# Side-chain swaps in a minibinder against a DUF4174 protein

The starting design is a 63-residue minibinder that lays a helix and a strand against a DUF4174 domain-containing protein from Rhizobiaceae. All structures and binding effects here are computed, not measured.

Target: MVEPPPILQTEGAAKDREDGRDRPVIASLGQFRWNSRVVVIFPDKDNSRTARQENQLMAARPGLEERDVVVLKVSGKTVRPLLGAAEDVKEQALAGELARDLAAPPPGEFMAFLVGKDGTVKLTIDQPITAAELFAIIDAMPMRAGEAARNQRRPL

Starting design: MREELRRVLERIVEKLKVNAGYDKVEATWNPKDGDYVILTLYDKSGKEKQFKLYLTDLKGFAF

A model of the two together, with the target as the first chain:
Amino acid sequence: MVEPPPILQTEGAAKDREDGRDRPVIASLGQFRWNSRVVVIFPDKDNSRTARQENQLMAARPGLEERDVVVLKVSGKTVRPLLGAAEDVKEQALAGELARDLAAPPPGEFMAFLVGKDGTVKLTIDQPITAAELFAIIDAMPMRAGEAARNQRRPL
Amino acid sequence: MREELRRVLERIVEKLKVNAGYDKVEATWNPKDGDYVILTLYDKSGKEKQFKLYLTDLKGFAF
Repeated sequence: MVEPPPILQTEGAAKDREDGRDRPVIASLGQFRWNSRVVVIFPDKDNSRTARQENQLMAARPGLEERDVVVLKVSGKTVRPLLGAAEDVKEQALAGELARDLAAPPPGEFMAFLVGKDGTVKLTIDQPITAAELFAIIDAMPMRAGEAARNQRRPL
Repeated sequence: MREELRRVLERIVEKLKVNAGYDKVEATWNPKDGDYVILTLYDKSGKEKQFKLYLTDLKGFAF
């Protein structure tokens, strides 16, 4: 532990911003709220970053399932469930709604988003995230601690 | 509130170093922007990777 946290001791503005501020709930993911975290992938044109992102997530399926993570890929007008919840995904207008609600980049640019169980964006990901990186962030969240305690009563 | 946020950020940085294998991790927050922290991860070759981490009110499940 060599490096102190940056700038959290800055006075004034942080106090004003942190009290009571709510981030928007992603309406198009409402079916997942309070049940699942959602990773939404918007693919790049040449698929290189998307394929790397998919490989990282699929190789870590048990850990993602343990953390209630659903993985969705938005390709044009189609939403494909890559992990979890296939029956729960509505494919009609969902691709456009996700792109709007998440403020996705223009088609052909890679971007991914982590949406927490509360329905708000926790992470924007403009280059592939590894499973270890993703879990480090999820596991630091207060809600995750209660889940992990409940899950320890299950055999692996 | 600020203390809880700082504790969460410290846990993230620690887990990234220990569990994801980064030598150096920085969390940069500009109070004027208010909504997110830039996480910058440096591997052993000095290559960096960044993510925007959105921090919400820590009252219960908002985080």

The binder's helix rests I12, K15, L16 and A20 on the target helix spanning A132 to A140. Its third strand pairs with target K122 and T124 through the backbones of Y54 and K52, while F51 sits among target L123, I125 and I129. Binder Y22 and K49 engage target E133, and binder D35 forms salt bridges with R17 and R23 in a charged target loop.

Each candidate makes three swaps in the reference, the best binder so far.

## The paired strand and the helix face

Candidate 1 carries D33H, F51L and F61L, which are predicted to make it bind the target worse. F51 reaches target L123, I125, I129 and E133, whereas leucine keeps only I129, and the binder shifts. The other two positions make little or no contact, so the missing ring is the likeliest cause.

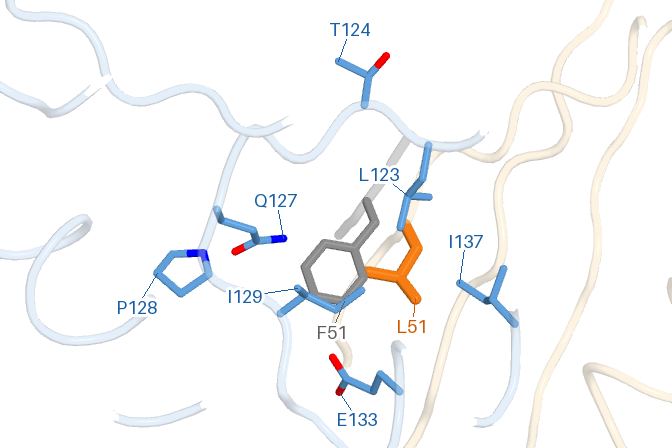
F51L is shown with the old side chain gray, the new one orange, and target residues including L123, I129 and E133 blue. These views use one predicted model apiece and draw its polar contacts as dashes; some don't hold up in repeat predictions, and the text doesn't count them.

Candidate 2, with R11K, T28H and K52M, has an estimated affinity below the reference's. K11 still meets target A140 but lacks arginine's hydrogen bond to its backbone, which may explain the drop. M52 preserves the main-chain bond to target T124, and position 28 has no lasting contact.

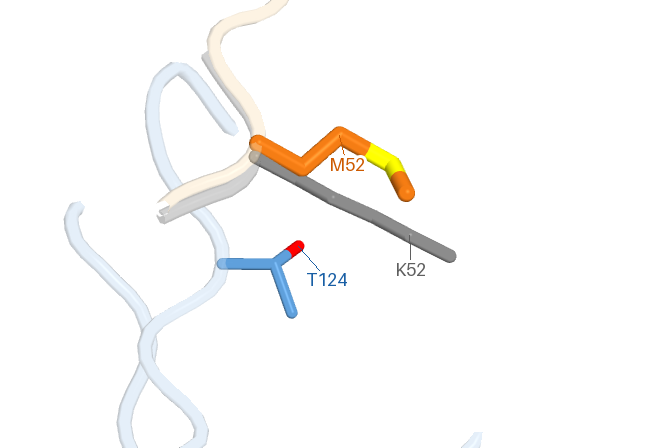
K52M is shown beside target T124.

Candidate 3 combines K15L, P31Y and D35Y, and its predicted binding is about unchanged. L15 keeps target A136 and D139 but leaves A140, which binder V8 picks up as the pose moves. Position 31 stays peripheral. Y35 gives up both salt bridges, a loss that is either cheap or offset here. The starting design remains the reference.

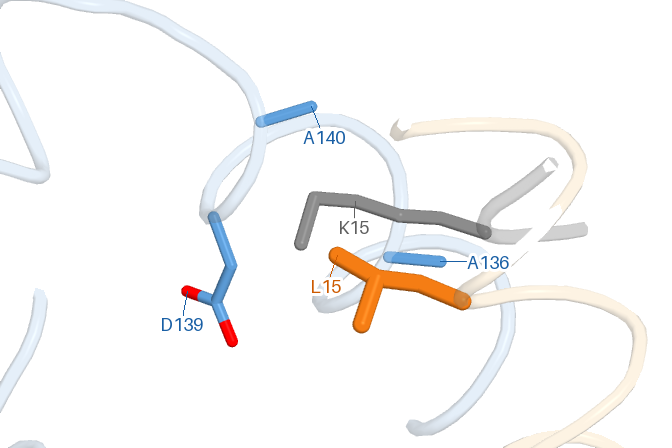
K15L is shown with target A136, D139 and A140.

Candidate 4 brings W29V, F51L and A62Y, which are expected to weaken binding. L51 again holds only target I129, and binder K49 slips off target Q127. Y62 trades a backbone bond to target K122 for contact with target W34, D118 and M143, and binder K59 pairs with target D22, apparently without making up the losses.

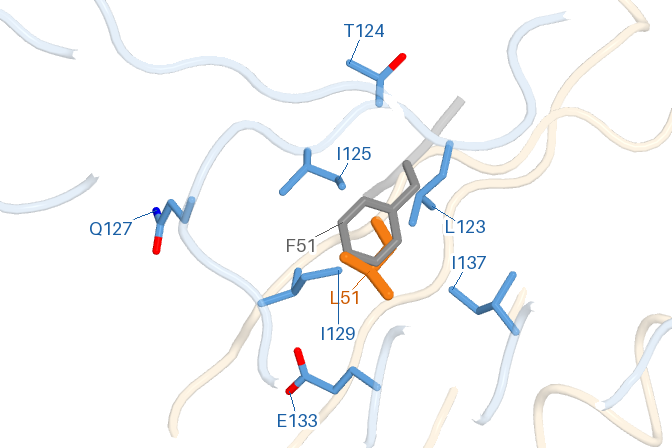
F51L is shown among target L123, I125, I129 and I137.

For candidate 5, with E10W, A20N and K49H, estimated affinity falls far below the reference's. K49 bonds to the backbone of target P128 and pairs with target E133; the shorter, mostly neutral histidine reaches only target Q127. The binder shifts, with W10 meeting target P5 and N20 exchanging target A132 for a hydrogen bond to T130. Losing the lysine plausibly matters, though no swap is isolated.

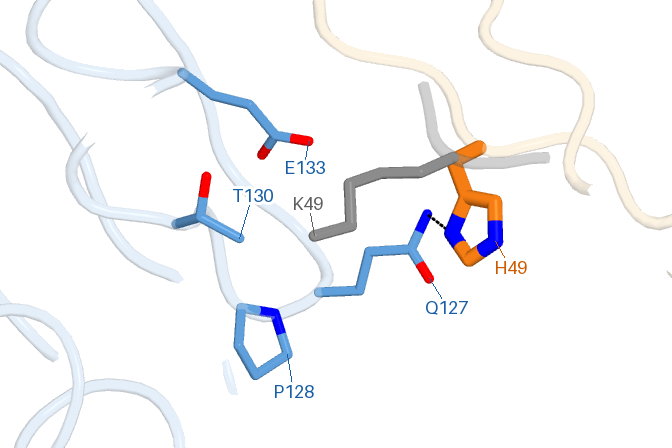
K49H is shown with target Q127, P128, T130 and E133.

Candidate 6 has K15R, W29Q and D57N, and its modelled binding is improved. R15 covers target A136, D139 and A140 just as lysine does, Q29 drops a faint contact with target L8, and position 57 still grazes target R21. The pose moves, but these contacts do not explain the gain. All three swaps enter the reference.

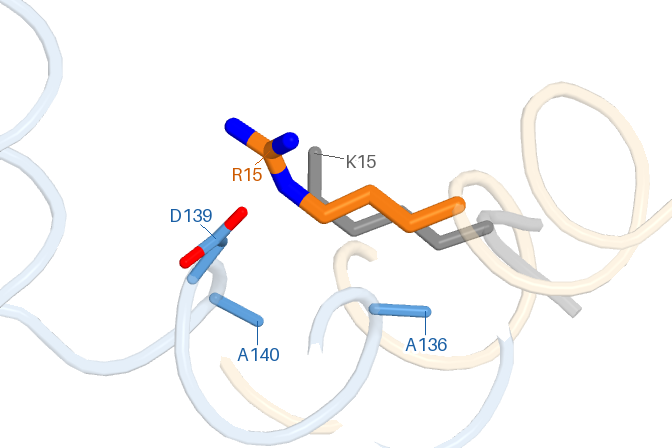
K15R is shown against target A136, D139 and A140.

## The binder's tail and nearby loops

Candidate 7 introduces K32D, Y54D and F63S, and is predicted to bind worse. D54 retains the backbone bond to target K122 but loses the ring's contacts with target R23, V121 and K122. S63 lets go of target R37, K122 and M141, and position 32 stays clear. Binder N57 finds new partners in the shifted pose, seemingly too little compensation.

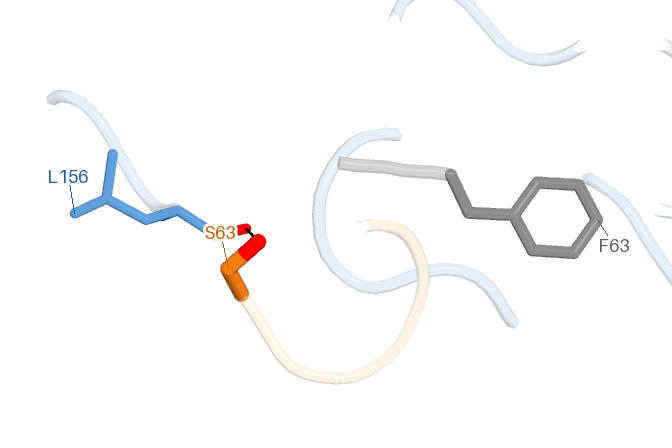
F63S is shown with target L156, the old binder overlaid on the new pose.

Candidate 8, with Y54D, F61N and F63S, has an estimated affinity close to the reference's and is not kept. This time D54 forms a salt bridge with target R23, while N61 and S63 only skim the surface. That charge pair, along with binder Y36 meeting target R23 and binder L58 meeting target P142, may offset the lost rings.

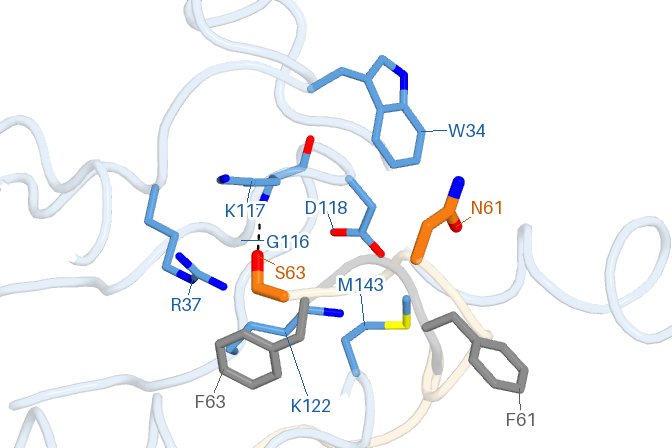
F63S and F61N are shown near target W34, R37, K122 and M143.

Candidate 9 joins G34N, F61N and F63S, and predicted binding improves. Where glycine has no lasting contact, N34 bonds to the backbone of target R17 and leans on target D19. Its neighbour D35 gains a salt bridge and hydrogen bond with target R21, while N61 and S63 touch only lightly. Since candidate 8 shares the tail swaps, the advantage probably comes from adding N34, keeping Y54, or both. This becomes the reference.

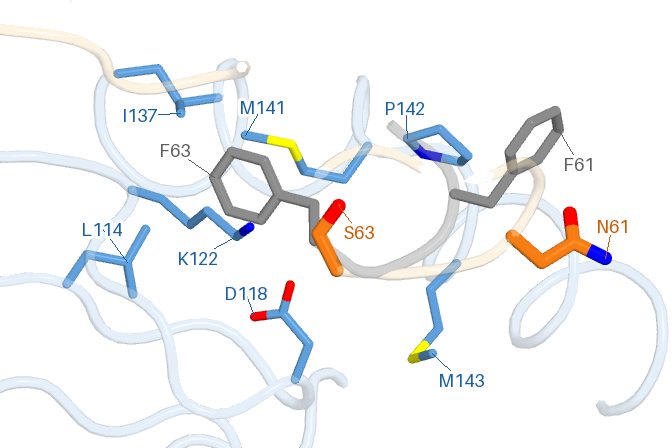
F63S and F61N are shown with target K122, M141, P142 and M143.

## The hydrophobic centre

Candidate 10 carries I12V, Q50K and F51L, which are modelled to make it bind worse. V12 still meets target I137 and A140, and position 50 remains marginal. L51 loses target L123 and I125, again suggesting that leucine is too small to span this patch.

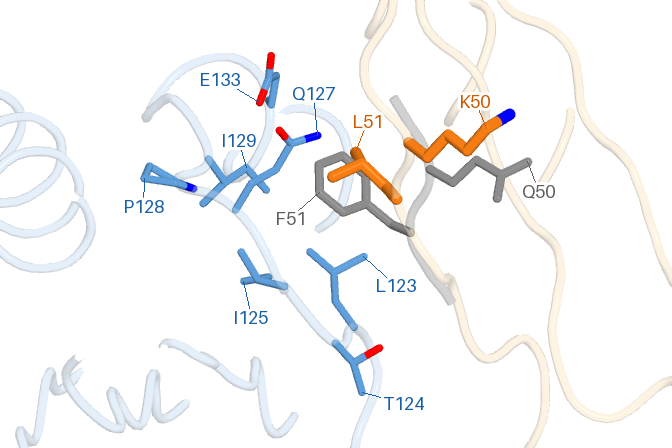
F51L and Q50K are shown with target L123, I125, Q127 and I129.

Candidate 11, with I12V, N19L and N61T, has a lower estimated affinity than the reference. V12 keeps isoleucine's partners, and positions 19 and 61 remain glancing contacts. Farther away, binder D35 loses its bonds to target R21. Valine may fill its space less well, but the local contacts offer no clear explanation.

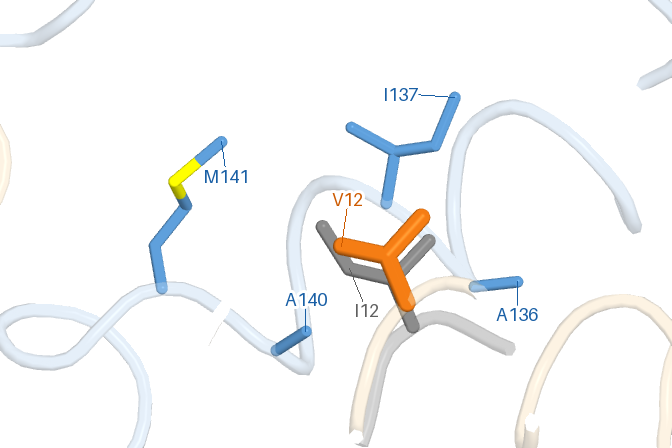
I12V is shown facing target A136, I137, A140 and M141.

Candidate 12 combines R11D, N19L and F51L, and its computed binding is impaired. D11 lacks arginine's hydrogen bond to target A140, L19 stays marginal, and L51 merely brushes the hydrophobic patch. As the pose moves, binder R15 and K49 also lose contacts, so helix and strand may both contribute.

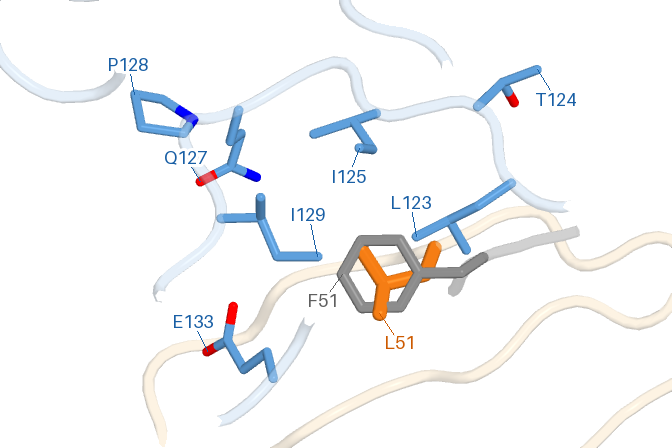
F51L is shown beside target L123, T124, I125 and I129.

Candidate 13 makes the swaps F51L, Y54D and A62Y, and is expected to bind less well. L51 keeps only target I129, and D54 only its backbone bond to target K122. Y62 settles against target W34 and M143, but extra tail contact seems a poor substitute for the strand's two rings.

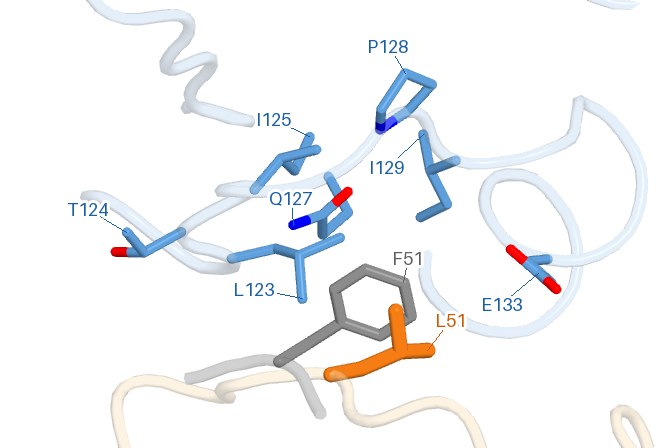
F51L is shown amid target L123, I125, I129 and E133.

## The target's charged loop

For candidate 14, with D35V, Y54T and N57K, estimated affinity is far lower than the reference's. Valine cannot make D35's salt bridges to target R21 and R23, and T54 loses target R23 and V121. K57 gives up target D22, T120 and a bond to the R23 backbone, while placing positive charge beside that arginine. Loosening several holds on one loop may explain the size of the drop.

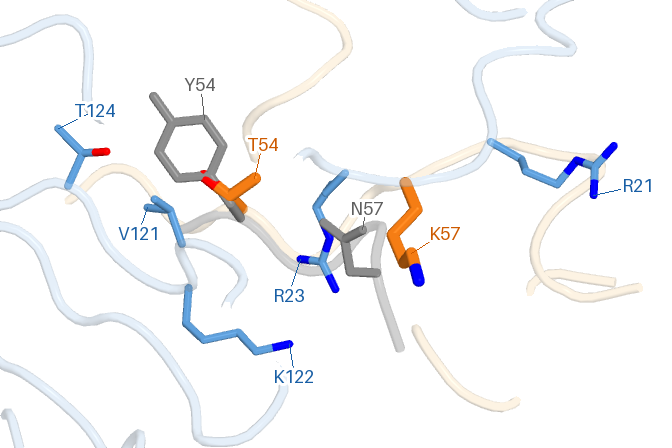
N57K and Y54T are shown with target R21, R23, V121 and K122, the old binder overlaid on the new pose.

Candidate 15 has M1N, Y22H and T56R, and modelled binding is essentially unchanged, so the reference stays. H22 preserves tyrosine's hydrogen bond to target E133, suggesting that another polar ring can serve. N1 drops a faint contact, and R56 loosens threonine's hold on target G20 and R21, at no evident net cost.

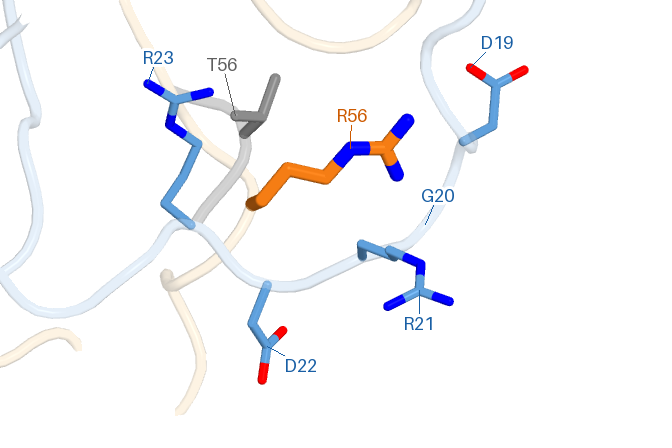
T56R is shown along target D19 to R23.

Candidate 16 brings V8D, D35T and G60M, which are predicted to weaken binding. T35 loses target R21 and R23, and D8 puts a charge where valine meets the nonpolar ring of target P142. Either could outweigh M60's new contact with target D118.

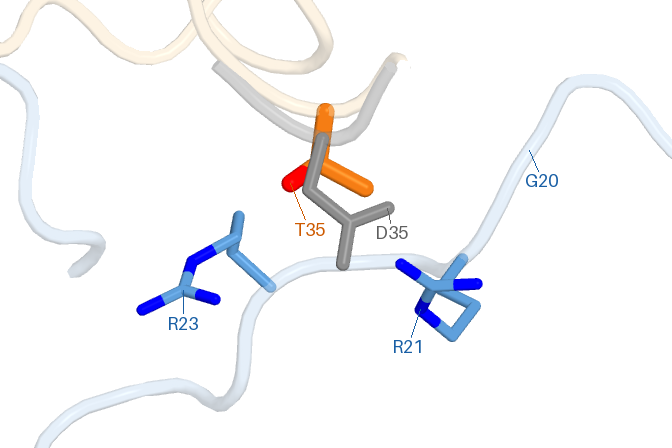
D35T is shown with target G20, R21 and R23.

## What the interface asks of a binder

The best design is candidate 9, predicted to bind far better than the start. It carries K15R, W29Q, G34N, D57N, F61N and F63S.

Final design: MREELRRVLERIVERLKVNAGYDKVEATQNPKDNDYVILTLYDKSGKEKQFKLYLTNLKGNAS

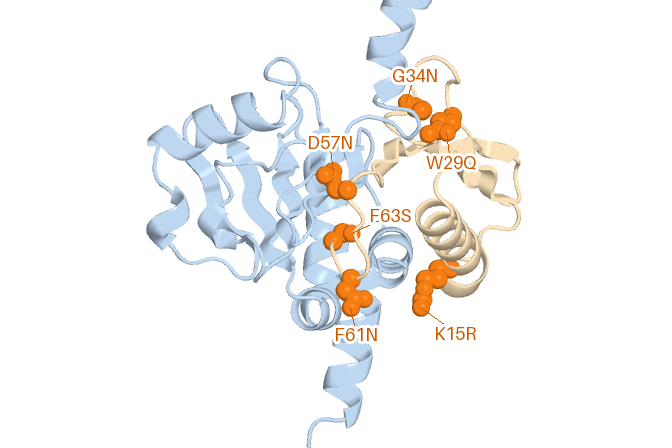
The final complex is shown with the target pale blue, the binder pale orange, and side chains that differ from the start as orange spheres.

Because swaps come in groups, preferences at single positions are inferences. The predictions favor a binder strand paired with target K122 and T124, with F51 spanning the hydrophobic patch and Y54 lying against target R23 and V121. Every candidate with F51L fares worse, and aspartate at 54 breaks even only where it pairs with target R23.

Against the target helix, they favor nonpolar V8 and I12, a hydrogen-bonding R11, and K49 plus a polar ring at 22 to meet target E133. The target's charged loop suits small polar binder residues: N34, N57 and an acidic D35, although an earlier candidate tolerates D35Y. The binder's tail can do without its phenylalanines. The changes to avoid are shrinking the central hydrophobic side chains, removing K49's charge, and stripping several partners from the charged loop at once.